Mutational analysis of a minibinder against a phage tail assembly chaperone

The target is the Rhodanobacteraceae protein annotated as phage tail assembly chaperone protein, E, or 41 or 14, or possibly one domain of it.

Target sequence: MIPGAILNLGGTEFTVPPINLRIDFDYKDAIAVLCEPEGNVDFRVYVEAASNVLFALVKRNYPDLTRDQFNDLIDLPMLRPIINGMLHISGYVGRPLEPAATGSASPSPEPASSDSSTPLLDGSPTTSSNV

Starting minibinder sequence: SSKKVRYALRDIRESEEFFRDPAIKIPEPYAERWLESAYNLVMRVARGASGEEREELLRKYEEFKRLVRKKLEEQRQ

The predicted pose of the binder on its target:
Amino acid sequence: MIPGAILNLGGTEFTVPPINLRIDFDYKDAIAVLCEPEGNVDFRVYVEAASNVLFALVKRNYPDLTRDQFNDLIDLPMLRPIINGMLHISGYVGRPLEPAATGSASPSPEPASSDSSTPLLDGSPTTSSNV
Amino acid sequence: SSKKVRYALRDIRESEEFFRDPAIKIPEPYAERWLESAYNLVMRVARGASGEEREELLRKYEEFKRLVRKKLEEQRQ
């Protein structure tokens, strides 16, 4: 069993590991949604992204869990705190300075590719303003 | 308050909800990583915030840190 946070989901304990490289690659768009600062994301879009990522994490230790079973285990009020914690544990929040290279994440502070002006936990961001 | 400050305060509050749940357990290295990432977020936002907002951010972070330490001590029992 891969080490992780131990959560009580639906009355059962689950060990939920952090995001690995496969999930980082396969869920890049969903993770980007979760890292958007300030709720620029529609609630339904957020819930879909968060549940998709969390289900992928739980399946790392529980490969036989079905999506229907998972959907019955998670209460909506718990979804955001749990996924926020997994993002912290996995290193998507509070990231150090972005490399300044030509991609210039935010030299001119905002843009596009990384942190937006205010980007924060984004993701890429979260760290845009590591000042 | 600015959007960044509101975001950071919300992040702390949601983090506290996680650690207050007695049914949740977390390995110490992951809790330490969380404290580090939360510190980085708070300090980045606080450097751009005005005095009272900065003081509130730092105070909330210290409260969160104490909650995490308490949680880790409870897990060792």

All structures and mutational effects described here come from computation, and none has been measured experimentally.

1. The first variant is E14D+K25R. In the binder's first helix, E14 forms a salt bridge with target R80, while loop residue K25 lies against target I6 and shares a backbone hydrogen bond with it. Predicted binding is improved, and the variant becomes the running best. R25 preserves the I6 contacts, and the shorter D14 rests against target R80 and N84 without the salt bridge. Binder S15 replaces D11 as the hydrogen-bond partner of N84, which may reflect a better fit, although neither mutation can be credited separately.

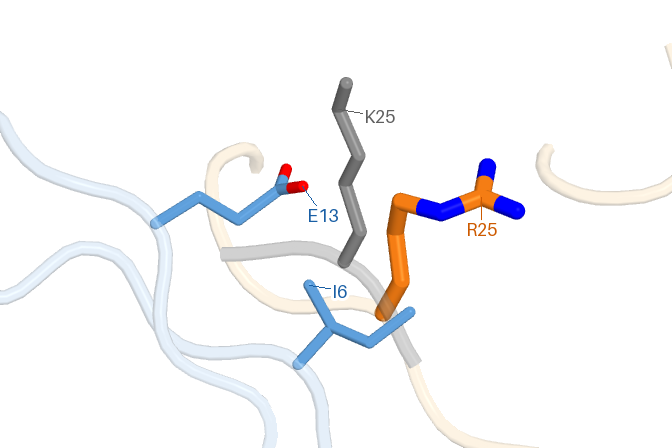
Binder mutation K25R beside target I6 and E13, with the old side chain in gray, the new one in orange and target residues in blue. Dashes in these pictures mark polar contacts in a single prediction; the text goes by what most predictions agree on, which may be fewer bonds.

2. D21N alters a binder loop residue that only grazes target M78. The mutation is expected to enhance affinity and is carried forward. N21 makes equally little contact, but the binder shifts: its A23 pairs backbones with target N8, and its Y30 touches and hydrogen-bonds to target P3. Removing the charge may therefore act indirectly, through the way the loop settles.

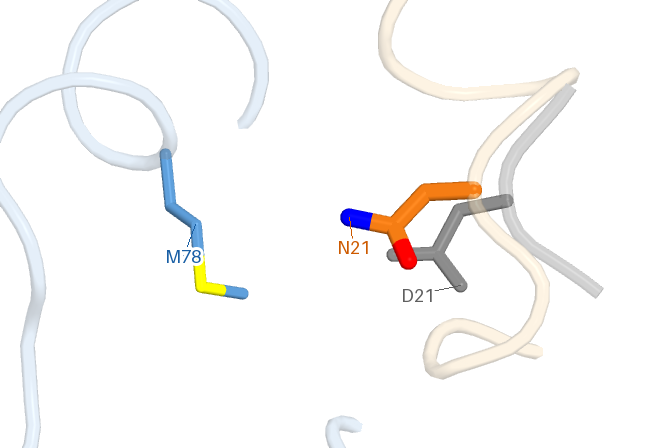
Binder mutation D21N beside target M78.

3. Y30F removes the hydroxyl of a tyrosine in the binder's second helix that hydrogen-bonds to the backbone of target P3 and lies against P3, G4, P18 and I89. Predicted binding is essentially unchanged, so the running best keeps Y30. Phenylalanine retains all four packing partners, suggesting that the ring matters more than the hydrogen bond.

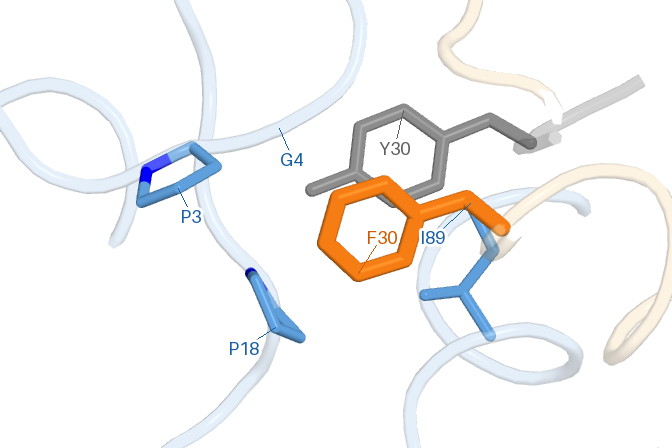
Binder mutation Y30F among target P3, G4, P18 and I89.

4. R44Q replaces a second-helix arginine that rests on target L97. The variant scores about level with the running best and is not retained. In a shifted pose, Q44 hydrogen-bonds to the backbone of target R95, apparently exchanging one contact for another of similar value.

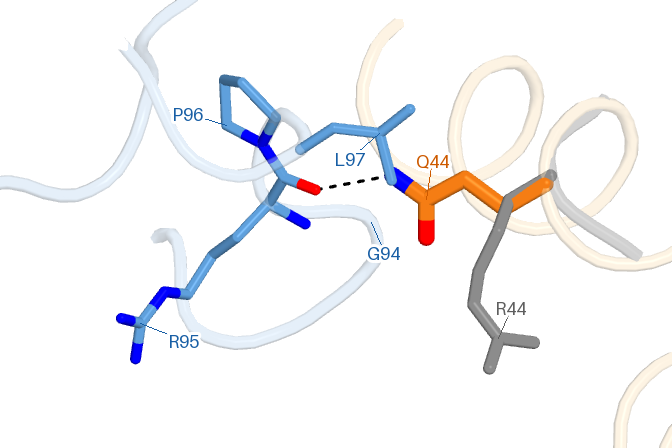
R44Q near target G94, R95, P96 and L97, with the old binder superimposed on the new pose.

5. F18H changes a first-helix phenylalanine that sits against target A5, P81 and I82. This variant is expected to be a much weaker binder. H18 touches P81 and hydrogen-bonds to its backbone, but no longer packs against A5 or I82. A polar ring probably suits this hydrophobic patch poorly, even when it finds a bonding partner.

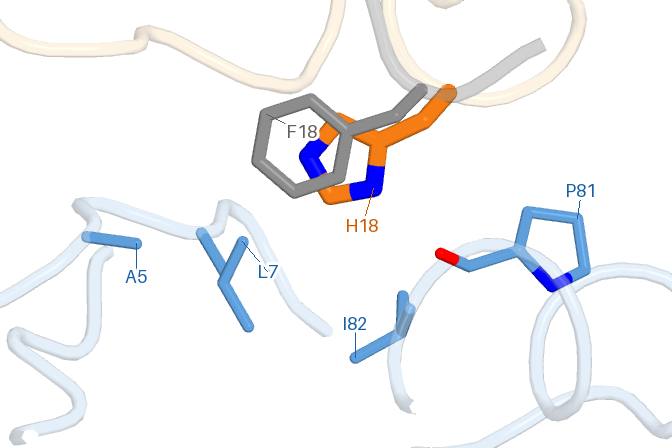
Binder mutation F18H with target A5, L7, P81 and I82.

6. F18E+N40A replaces the same phenylalanine together with binder N40, which contacts target G94 and hydrogen-bonds to its backbone. Predicted binding is greatly reduced. E18 merely brushes the hydrophobic patch, A40 has no stable contact, and the shifted binder loses the contacts made by its D14 and S15. A charge facing nonpolar residues is a likely cause, though the lost G94 bond may contribute.

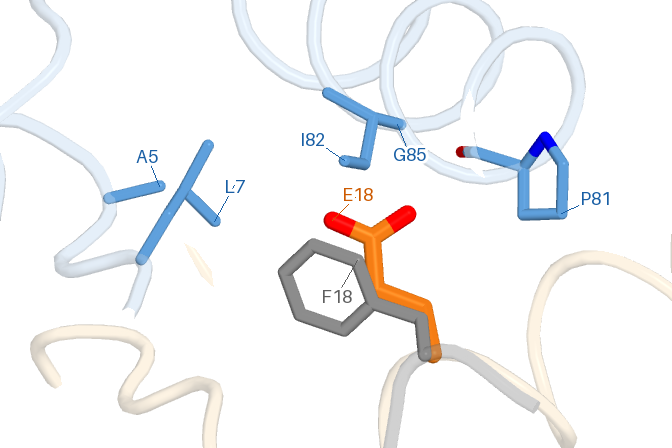
Binder mutation F18E with target A5, L7, P81, I82 and G85.

7. S15P replaces the first-helix serine that hydrogen-bonds to target N84. The variant scores far below the running best. The binder adopts a different pose, with P15 against target H88. Proline lacks both the serine hydroxyl and a backbone amide hydrogen, so it probably disturbs the helix as well as removing the bond.

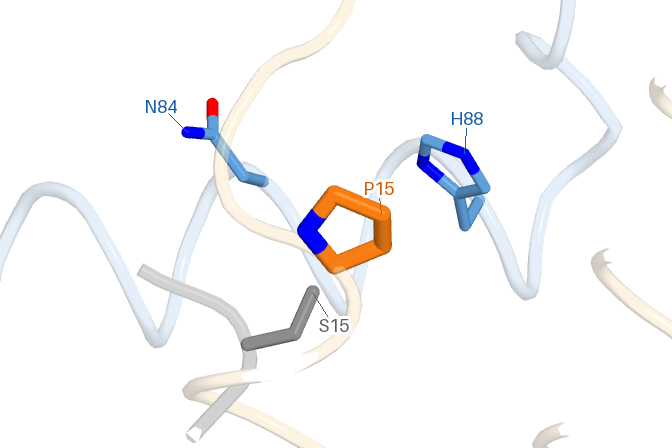
Binder mutation S15P with target N84 and H88.

8. F18K+R25Y alters binder F18, on the hydrophobic patch, and binder R25, which pairs backbones with target I6 and forms a salt bridge with target E13. The pair is expected to reduce affinity sharply. No reliable binding arrangement emerges, so contacts cannot explain the result, although it is consistent with position 18 tolerating charge poorly.

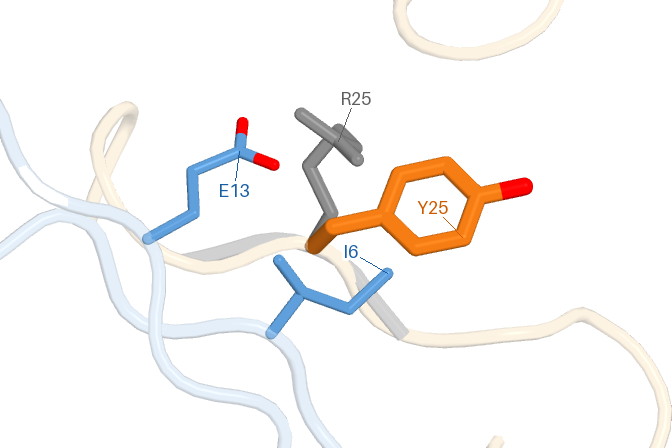
R25Y near target I6 and E13, with the variant superimposed on the earlier design's pose.

9. E17I replaces a first-helix glutamate lying against target P81. Predicted binding stays about the same, and the mutation is not kept. I17 additionally reaches target M78, while binder F18 exchanges target P81 and I82 for L7, and binder A23 loses its bond to target N8. These gains and losses may roughly cancel.

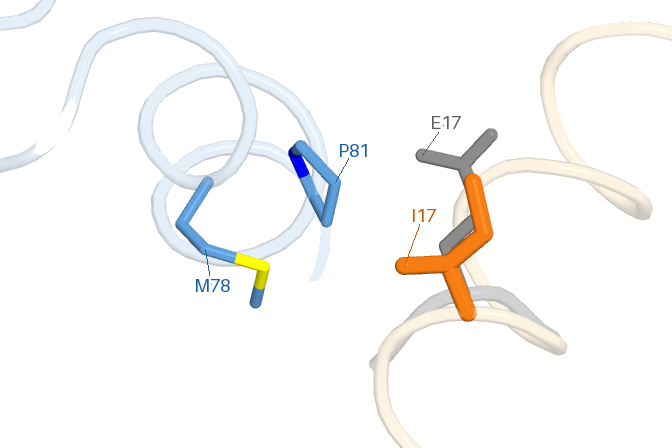
Binder mutation E17I with target M78 and P81.

10. F18Y+A38V adds a hydroxyl to the ring facing target A5, P81 and I82, and enlarges binder A38, which scarcely reaches target H88. The variant is markedly inferior by the score. Y18 contacts target L7, P81 and I82, and V38 remains marginal to the interface. The hydroxyl may be costly in nonpolar surroundings, or the branched valine may suit the helix poorly; the two effects are not separated.

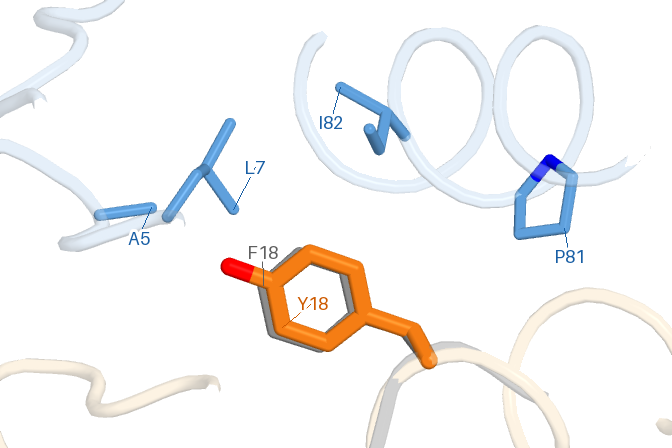
Binder mutation F18Y with target A5, L7, P81 and I82.

11. I24W+S37Y enlarges binder I24, a loop residue against target L7, and binder S37, which hydrogen-bonds to target H88. Predicted binding is reduced. W24 spreads across target L7, N8, M78 and I82, while Y37 lies along target G91 and V93 to P96 without the H88 bond. The broader contact apparently fails to compensate for that loss or for the accompanying rearrangement of binder F18 and A23.

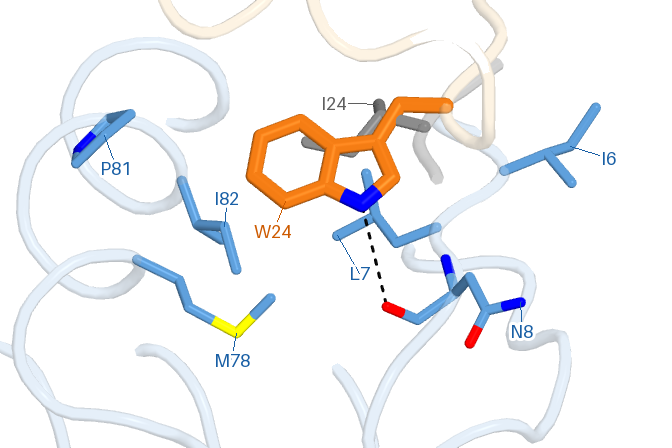
Binder mutation I24W with target I6, L7, N8, M78, P81 and I82.

12. S15T+Y30W changes the serine bonded to target N84 and the tyrosine bonded to the backbone of target P3. A much weaker binder is expected. T15 touches N84 without a hydrogen bond, and W30 keeps target G4, P18 and I89 but loses P3. Either larger side chain could be responsible, despite the chemical similarity of each to the residue it replaces.

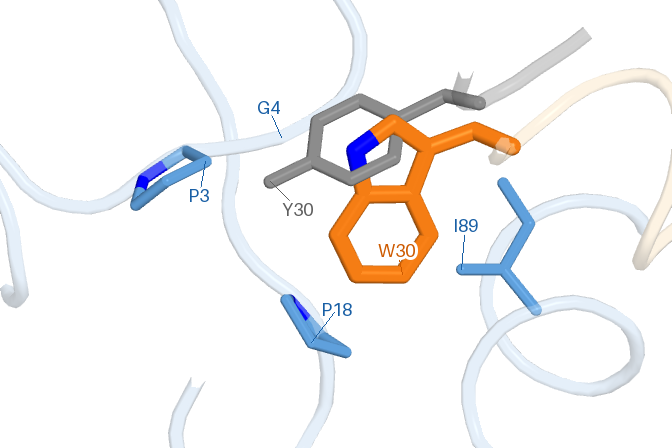
Binder mutation Y30W among target P3, G4, P18 and I89.

13. Y7F+S37H alters binder Y7, which rests on target P37, and binder S37, the hydrogen-bond partner of target H88. The variant scores far below the running best. F7 keeps its contact, whereas H37 turns to target G94 and R95, bonding to the G94 backbone. The pose shifts, and binder D14 and S15 lose their contacts. Bulk at position 37 is the more plausible cause, though it is not tested alone.

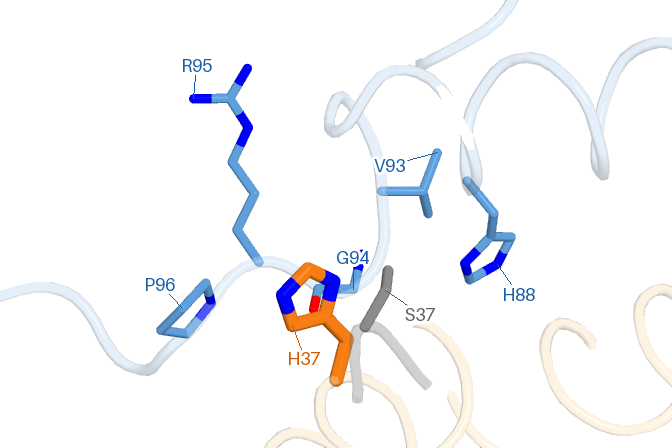
Binder mutation S37H with target H88, V93, G94, R95 and P96.

14. Y30L+S37H combines the same serine mutation with replacement of the ring that covers target P3, G4, P18 and I89. Predicted binding is again greatly reduced. L30 retains only G4 and I89, H37 just skims target H88 and G91, and the shifted binder loses the bond from its S15 to target N84. Reduced packing at position 30 and excess size at position 37 may both contribute.

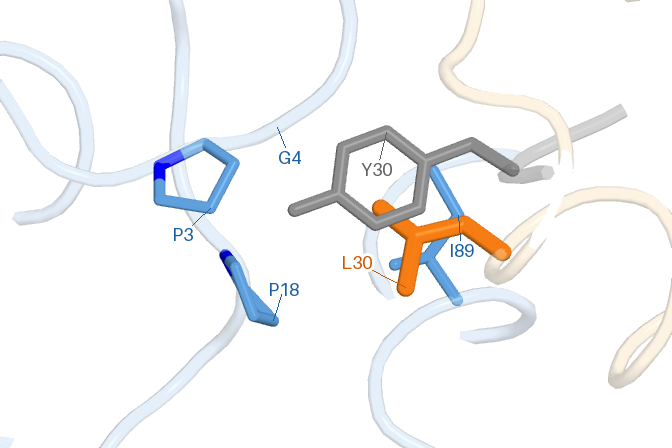
Binder mutation Y30L among target P3, G4, P18 and I89.

15. Y30F+W34H alters the tyrosine bonded to target P3 and a second-helix tryptophan lying against target G85, H88 and I89. The variant is superior by the score and becomes the running best. F30 keeps its four packing partners, H34 contacts G85 and H88, and binder F18 now reaches G85 and I89. Because Y30F alone is neutral, the gain probably depends on W34H, whose smaller ring may let the neighbouring side chains fit more closely.

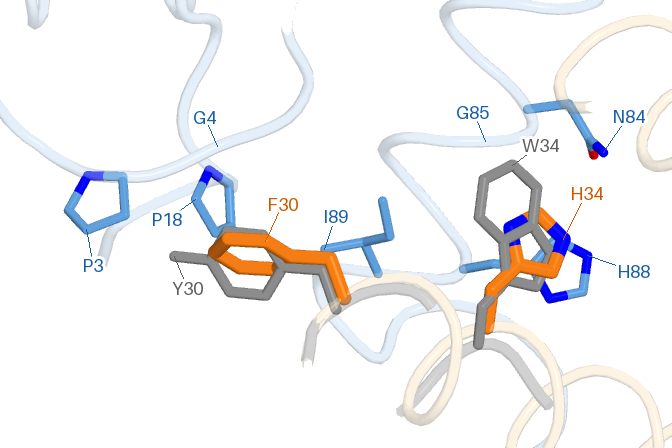
Binder mutations Y30F+W34H with target P3, G4, P18, N84, G85, H88 and I89.

16. R33T+H34F changes binder R33, which touches target I89 and hydrogen-bonds to its backbone, and binder H34, which lies against target G85 and H88. Predicted binding is effectively unchanged, and the running best stands. T33 keeps only the packing contact, while F34 adds I89 as binder F18 loses it. Unless the mutations offset each other, ring size seems more important than polarity at position 34.

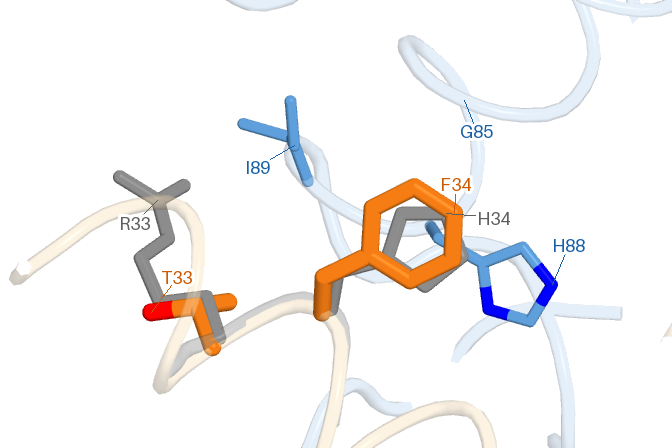
R33T+H34F near target G85, H88 and I89, with the old binder superimposed on the new pose.

The best design overall is variant 15, which carries E14D+D21N+K25R+Y30F+W34H. It is expected to be a much stronger binder than the starting design, and its interface is predicted with confidence.

Final sequence: SSKKVRYALRDIRDSEEFFRNPAIRIPEPFAERHLESAYNLVMRVARGASGEEREELLRKYEEFKRLVRKKLEEQRQ

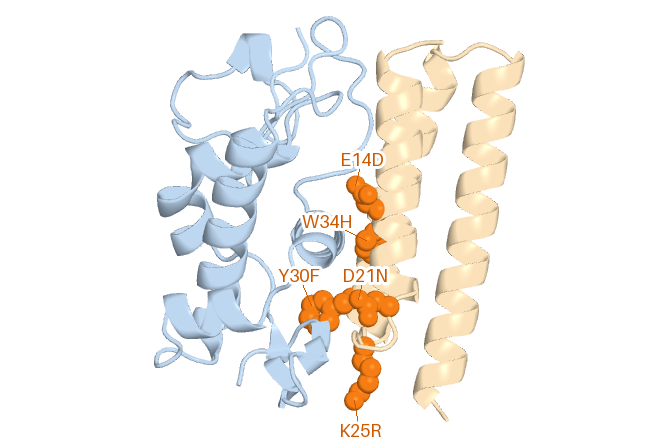
The final complex, with the target in pale blue, the binder in pale orange and side chains that differ from the start as orange spheres.

The predictions favor a binder with two nonpolar aromatic anchors: F18 against target P81, I82, G85 and I89, and phenylalanine or tyrosine at position 30 against target P3, G4, P18 and I89. Around them, they favor small hydrogen-bonding residues, with binder S15 engaging target N84 and binder S37 engaging target H88, and a ring smaller than tryptophan at position 34. The preferred design also places D14 against target R80 and N84, carries a neutral N21, and pairs the backbone of its A23 and R25 with target N8 and I6. Binder positions 17, 33 and 44 appear more tolerant. The predictions argue against polar or charged residues at position 18 and proline at 15. On the less direct evidence of paired mutations, they also disfavor threonine at 15, leucine or tryptophan at 30, and bulky rings at 24 and 37.